Mutating a minibinder against a Flavobacterium lipocalin-like protein

The target is a lipocalin-like protein from Flavobacterium, or possibly one domain of it. The site combines hydrophobic strand residues, their neighboring loops and a helix bearing methionines and lysines. The binder is an 88-residue minibinder that meets this surface with its second and third helices and the loop between them. All structures and binding outcomes here come from computation rather than experiment.

Target sequence: MKKTILVITATTALFFASCADKTNKTEGEATSVESTQAEPEKAAEPEEATIVGTWKLSDIDLGMEAPKGKEQALEDMKKKMIAETVYTFNADGTMTFKNPMVPETPATYTQEDSKIIITDNKTKKAETISVEELTAEKLVLSSEQGGRKAVMTFSK

Starting binder: DLIDEYEERILELLFEELKEALAEEGGGPPISAEELREEIRAFFEIAKQFFRAFFLLGAGAVDEEERRRLRKRFRRFMLEVLRKELRQ

Computed backbone of the complex, before any changes:
């Protein structure tokens, strides 16, 4: 049995630092353009499509095939995770999560477009999770570790 | 992570507890001790993948009592599944 080290931080990637300062002087006649700000087009997304709320796990795909003869074991564990896993995201940037292996645990989170960064309040460790889908009643999250992508589907 | 750090101890406790549970249900384990250890390890690897999937970076447990409690919950999760699978 190999010793498993799970020291995988999220693939925090790569920011793009755009500090390219180019002193390039181009003479040109520029016409001042007035700002025409009639009214911003309301992008129209209803406020119901928010991560804030309490979400119950409804499905999970571990990105693995069950080892031969262990298909039922995988299914039984999956059923238990579905039955008992809840994530709650609060509007103030706090959250809690729990599952069959972990009692209700507080954390904090931030959102960056299609990603959520969850930070453990005590250890200060952070995990970056991708948001694959968000509607008023459906949240699909994914995480990738060790070349394997897990996809978790939640509902309200 | 918490589970990886204590892997061998968890596996040994699971083996002893499962042997006792199967003996109490009558007949004991249906397979050899070596085969039972292999089954437990296979289930452990699957359970670890669920653990990894759900952002469990140590679960906020910084003192030994909380870590012990979390290991116990993980072990109970596995025992529930293993007992069901081995009875079939």
């Amino acid at each position: 049995m190999k010793k498993t080290i799970l020291v995988i931080t999220a693939t925090t990637a790569l920011f793009f630092a755009s500090c390219a300062d180019k002193t390039n002087k181009t003479e040109g006649e520029a016409t001042s353009v007035e700002s025409t700000q009639a009214e911003p087009e309301k992008a129209a997304e209803p406020e119901e499509a928010t991560i804030v709320g309490t979400w119950k796990l409804s499905d999970i795909d571990l990105g693995m095939e069950a080892p031969k003869g262990k298909e039922q074991a995988l299914e039984d564990m999956k059923k238990k995770m579905i039955a008992e896993t809840v994530y709650t995201f609060n509007a103030d940037g706090t959250m809690t999560f729990k599952n069959p292996m972990v009692p209700e645990t507080p954390a904090t989170y931030t959102q960056e477009d299609s990603k959520i960064i969850i930070t453990d309040n005590k250890t200060k460790k952070a995990e970056t999770i991708s948001v694959e889908e968000l509607t008023a009643e459906k949240l699909v999250l994914s995480s990738e570790q060790g070349g394997r992508k897990a996809v978790m589907t939640f509902s309200k | 992570d918490l589970i990886d750090e204590y892997e061998e101890r968890i596996l040994e406790l699971l083996f002893e507890e499962l042997k006792e549970a199967l003996a109490e249900e009558g007949g004991g384990p249906p397979i050899s001790a070596e085969e039972l250890r292999e089954e437990i390890r296979a289930f452990f690897e699957i359970a670890k993948q669920f653990f990894r999937a759900f952002f469990l970076l140590g679960a906020g447990a910084v003192d030994e009592e909380e870590r012990r409690r979390l290991r116990k919950r993980f072990r109970r999760f596995m025992l529930e599944v293993l007992r069901k699978e081995l009875r079939q």

Each mutant is made from the parent, the best design so far, and compared with it. Mutations are always in the binder.

The first mutant combines Q49→W and G60→N. In helix 2, Q49 rests against target L62 and M64, while G60 in the loop makes backbone hydrogen bonds to target D120 and K122. Computed binding goes down sharply, and the binder can no longer be placed with confidence. Tryptophan may be too bulky, or the loop may need glycine's flexibility, but the two effects cannot be separated.

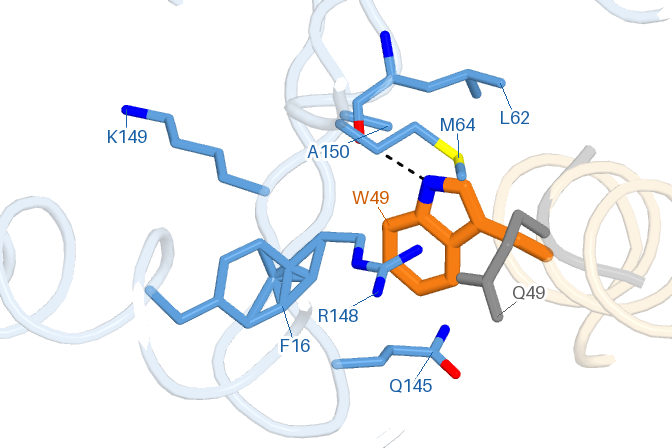
Q49→W near target L62, M64 and Q145, with the old side chain gray, the new one orange and target residues blue. Dashes in these pictures mark polar contacts in a single prediction; a bond that most other predictions lack is treated as absent in the text.

Next come L57→Y and K84→R. Binder L57 only grazes target E127, and K84 in helix 3 forms a salt bridge with target D76. Predicted binding is reduced. The binder shifts, and neither new side chain finds a stable partner. Arginine keeps the charge but not the bridge, which may account for part of the loss.

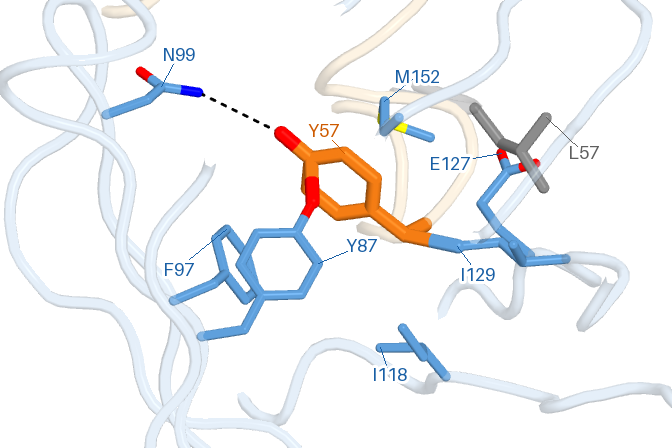
L57→Y near target F97, I118 and E127, with the old binder superimposed on the new pose.

F43→N replaces a helix 2 phenylalanine that lies against target K70, A73 and M77. The predicted effect is strongly positive, and this mutant becomes the parent. Asparagine keeps the M77 contact, and binder I46 now reaches target K70. The ring may have been crowding the target helix, so that a smaller, polar side chain lets its neighbors settle better.

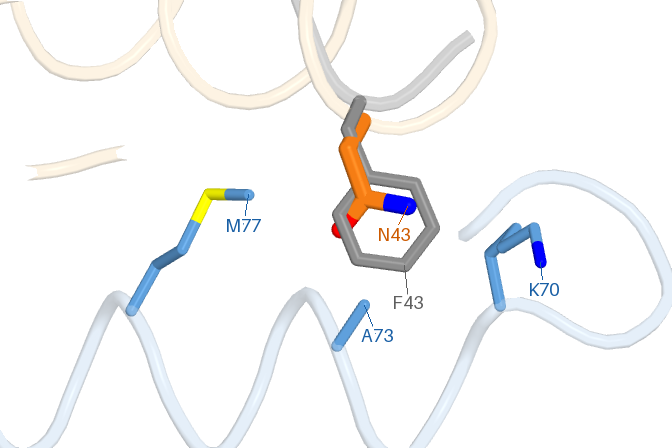
F43→N beside target K70, A73 and M77.

L56→P and V81→I are tried together. In the parent, loop residue L56 touches target E127, and V81 in helix 3 touches target M77. Predicted binding is improved, and both mutations are kept. The larger isoleucine spans target D76 and M77, while proline only brushes target E127 and I129. Fuller packing, a stiffer loop or both could be responsible.

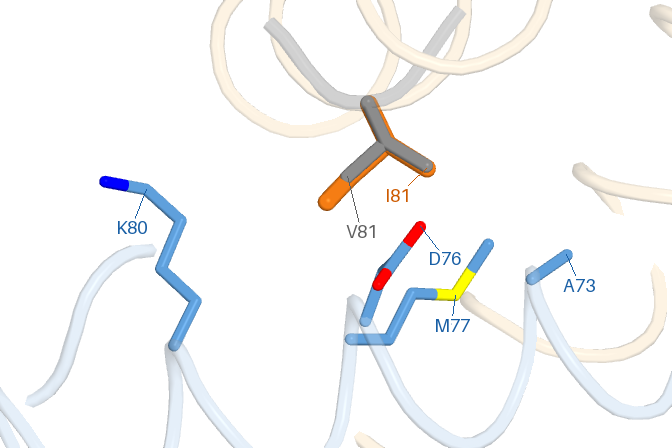
V81→I among target A73, D76, M77 and K80.

F55→L and F77→L turn two rings into leucines. Binder F55 contacts target F97 and V102, and binder F77 sits among target M77, K80, M81, P100 and M101. Computed binding falls steeply. Leucine 55 makes only glancing contact with target F97 and E127, and leucine 77 retains just K80. Binder N43 also loses target M77. Uncovering the methionine-rich patch is a plausible cause, since flexible methionines mold well around an aromatic ring, though either mutation could contribute.

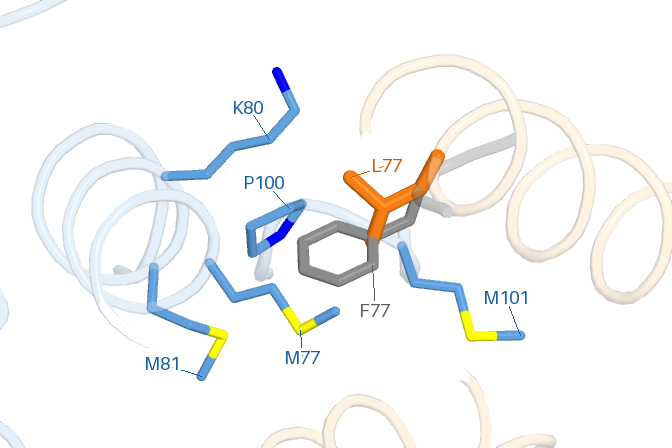
F77→L with target M77, K80, M81, P100 and M101.

A42→D puts an acid on helix 2 where alanine touches target K70. Predicted binding is essentially unchanged, so the parent stays. Aspartate keeps the contact and adds a salt bridge to K70. Such a pair may recover little more than the cost of taking water away from its charges.

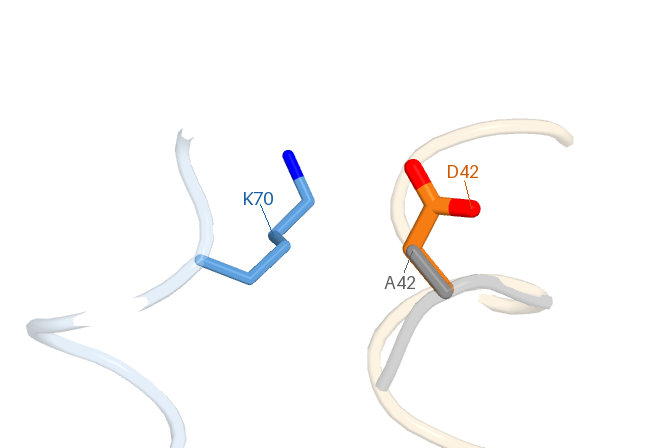
A42→D next to target K70.

Another mutant pairs E39→H with G58→P. E39 in helix 2 is salt-bridged to target K70, and G58 in the loop scarcely reaches target T123. Computed binding goes up, and both mutations pass into the parent. Histidine hydrogen-bonds to K70, and proline lies along target K125, A126 and E127. Binder N43 gains a hydrogen bond to K70 and binder F51 reaches target V102, although binder E66 loses its salt bridge to target K122. The gain could come from a better-seated loop, the rearrangement around K70, or both.

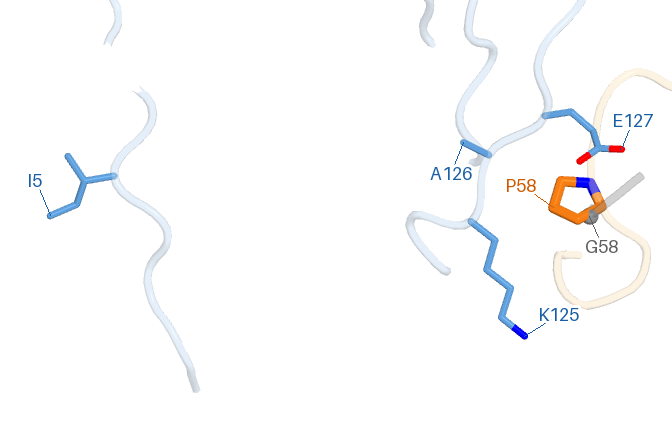
G58→P alongside target K125, A126 and E127.

F51→L is then combined with L57→R. F51 in helix 2 covers target M101 and V102, and binder L57 by now nestles against target F97, I118 and D120. The predicted effect is negative. The binder moves, leucine 51 keeps only M101, and arginine hardly meets D120. Despite some new contacts elsewhere, binder P56 also leaves F97 and I118. A charged side chain probably suits that hydrophobic patch poorly, even with an acid nearby, but it is not tested alone.

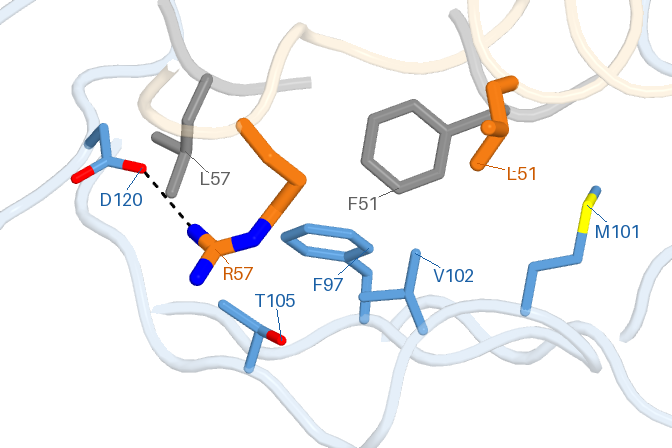
L57→R and F51→L near target F97, M101, V102 and D120, with the old binder superimposed on the new pose.

The same F51→L, at the contact with target M101 and V102, now accompanies Q49→A, which shortens the glutamine lying on target L62 and M64. Predicted binding is greatly reduced. Alanine is almost out of reach of both partners, and leucine again holds only M101. The pose changes, breaking the hydrogen bonds from binder N43 to target K70 and from the binder's F54 backbone to target N99. Glutamine's length may help keep helix 2 in place.

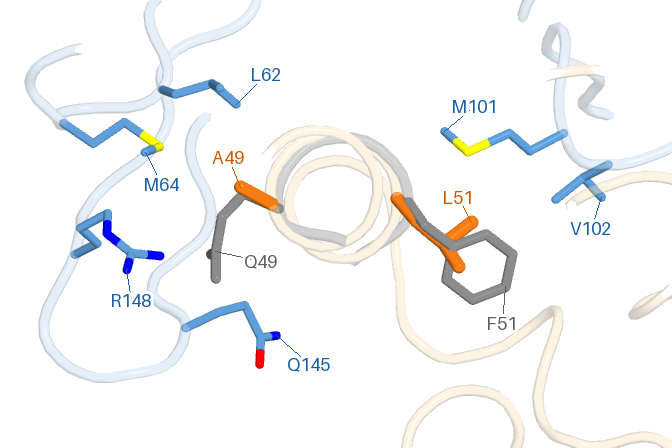
F51→L and Q49→A with target L62, M64, M101 and V102.

N43→W replaces the asparagine that hydrogen-bonds to target K70 and touches target M77. Computed binding drops a long way. Tryptophan finds target A73, L74 and M77, but the binder is displaced: its I46 loses target K70 and L74, and its F77 loses target M81. Together with the earlier phenylalanine, this suggests that a large ring here makes its own contacts at the expense of the wider fit.

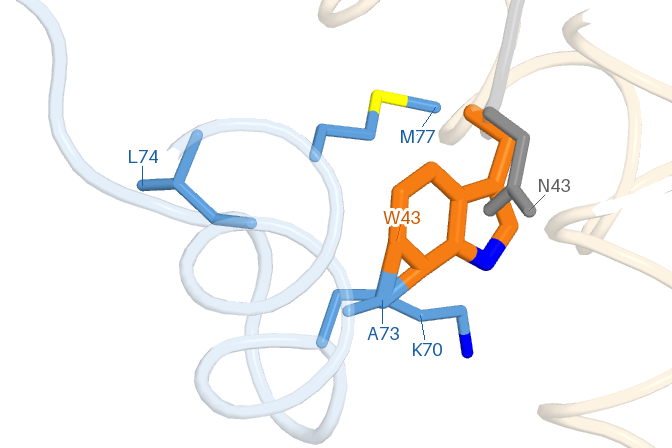
N43→W beside target K70, A73, L74 and M77.

In the next mutant, F51→L is joined by F54→G. F51 touches target M101 and V102. F54, at the end of helix 2, contacts target L57, I60, M81, T85 and M152, and its backbone hydrogen-bonds to target N99. The predicted effect is about neutral, and neither mutation is kept. Leucine holds M101, while glycine preserves only the backbone bond. New loop contacts, from binder P56 to target Y87 and I129 and from binder L57 to target T119, may offset the missing ring. That F51→L is tolerated here points toward its partners in the earlier losses, without proving it.

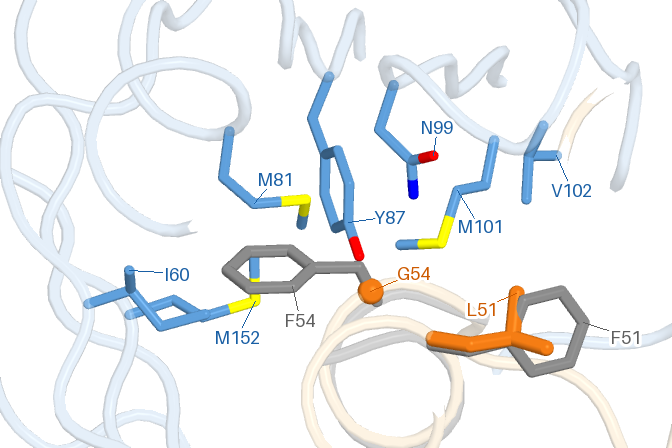
F54→G and F51→L among target I60, M81, N99, M101, V102 and M152.

F50→L comes with L70→I. F50 in helix 2 sits among target I60, L62, M77, K78 and M81, and binder L70 in helix 3 touches target V102. Computed binding holds roughly steady, leaving the parent in place. Leucine 50 keeps all those partners except K78, while isoleucine 70 just skims target M101 and P103. An aliphatic side chain apparently can do most of the ring's work at position 50.

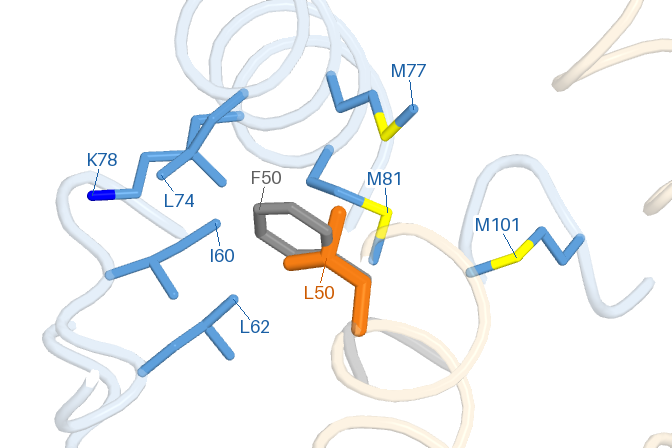
F50→L surrounded by target I60, L62, M77, K78 and M81.

D1→S alters the binder's first residue, which has no lasting contact with the target. There is no appreciable change in predicted binding, and the mutation is left behind. Serine makes no stable contact either. Binder N43 loses its hold on target K70, a difference the contacts at position 1 do not explain.

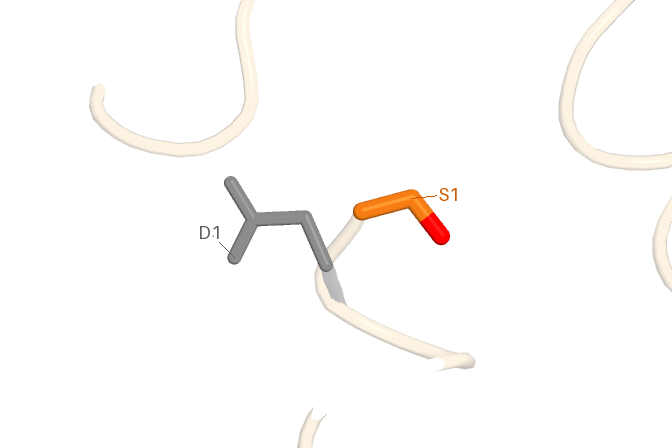
D1→S, with no target residue near enough to be drawn.

F50→E substitutes glutamate for the ring that contacts target I60, L62, M77, K78 and M81. The predicted effect is strongly negative, and no reliable pose emerges. The likely reason is the cost of burying a charge among mostly nonpolar side chains, which the nearby lysine seems unable to repay. Set beside the leucine variant, this argues that position 50 needs hydrophobicity more than aromaticity.

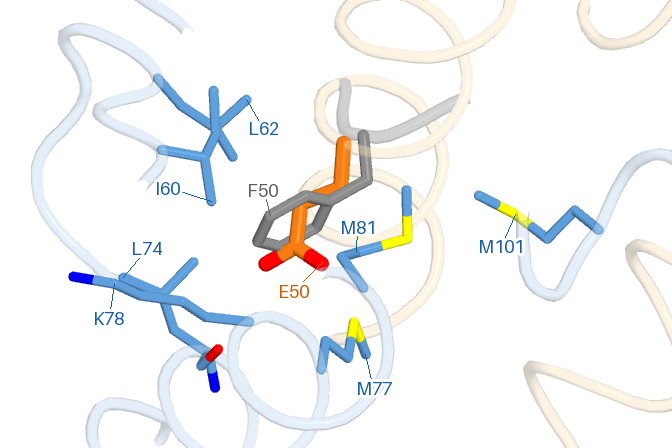
F50→E laid onto the parent's pose, near target I60, L62, M77, K78 and M81.

A42→Y returns to the alanine that touches target K70. Computed binding goes down markedly. Tyrosine reaches target P67 and K70, but binder N43 and I46 both lose that lysine. Since the smaller aspartate is tolerated here, the trouble is probably bulk, with the ring disturbing how helix 2 meets this target loop.

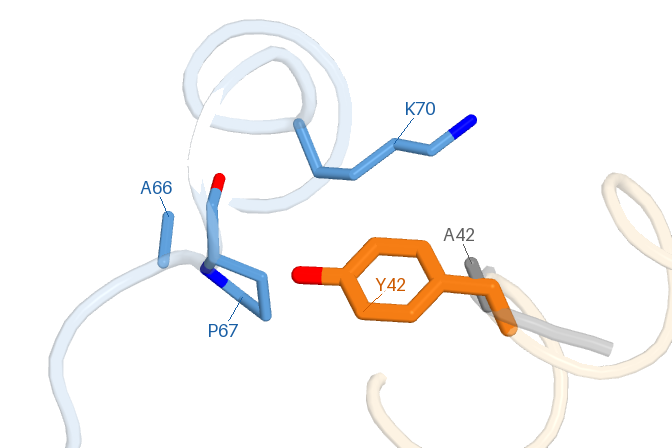
A42→Y near target A66, P67 and K70.

A42→D and F54→G are now combined, changing the alanine beside target K70 and the ring that contacts target L57, I60, M81, T85 and M152. Predicted binding stays about level, and the parent is retained. Aspartate touches K70, this time without a salt bridge, and glycine keeps the backbone bond to target N99. Binder L57 gains target T119 and binder E66 pairs with target K122, perhaps compensating for lost packing. Again the ring at 54 seems less important than its many neighbors suggest.

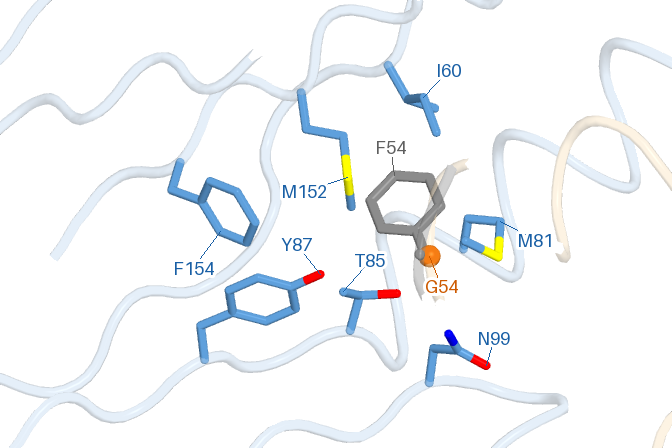
F54→G with target I60, M81, T85, N99 and M152.

F54→G is also paired with F55→L, removing adjacent rings: one on the target patch around I60, M81 and M152, the other on target F97 and V102. Computed binding is much the same, and neither mutation is adopted. Glycine still bonds to target N99, and leucine retains both F97 and V102, which may be all this stretch needs. By inference, F77→L is the likelier cause of the earlier double-leucine loss, although the parent has since changed.

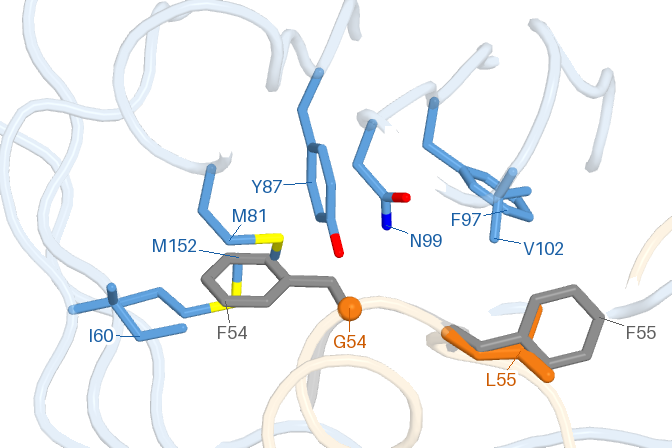
F54→G and F55→L near target I60, M81, F97, N99 and V102.

A53→S is tried with F77→M. A53 in helix 2 lightly touches target L62, Y87, S143, A150 and M152, while binder F77 lies among target M77, K80, M81, P100 and M101. Predicted binding is much reduced. Serine's contacts remain marginal, methionine keeps only K80, and the binder shifts. Leucine at 77 loses the same partners, suggesting that a broad ring is needed to span this patch, though serine may share the blame.

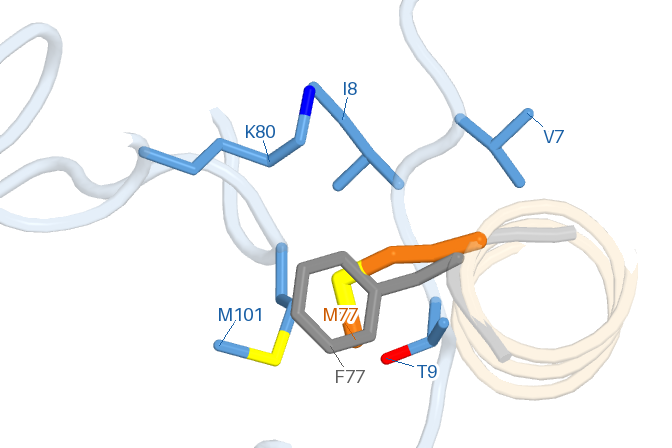
F77→M near target K80 and M101, with the old binder superimposed on the new pose.

The best design overall carries E39→H, F43→N, L56→P, G58→P and V81→I. Its predicted binding is greatly improved over the start, and its interface is modelled with confidence.

Final binder: DLIDEYEERILELLFEELKEALAEEGGGPPISAEELREHIRANFEIAKQFFRAFFPLPAGAVDEEERRRLRKRFRRFMLEILRKELRQ

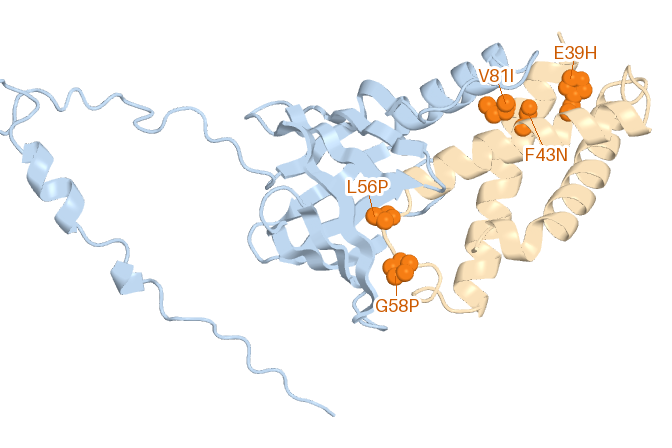
The whole final complex, with the target pale blue, the binder pale orange and the side chains that differ from the start as orange spheres.

The predictions favor a binder that covers target M77, M81 and their neighbors from both helices. Binder position 50 should be hydrophobic, with phenylalanine or leucine serving, and position 77 appears to want phenylalanine, although it is never changed alone. Binder I46 and I81 add packing on the target helix. The rings at binder 51, 54 and 55 can be given up in some combinations, each of which preserves the backbone bond to target N99.

Near target K70, the predictions favor compact side chains: asparagine at binder 43, the one large gain traceable to a single mutation, and alanine or aspartate at 42. In the binder's loop they favor prolines at 56 and 58 around a leucine facing target F97 and I118, though the prolines share their credit with I81 and H39. Paired mutants also argue for keeping binder Q49, G60 and K84. The things to avoid are a charge at 50, large aromatics at 42 or 43, and probably arginine or tyrosine at 57 and loss of the ring at 77.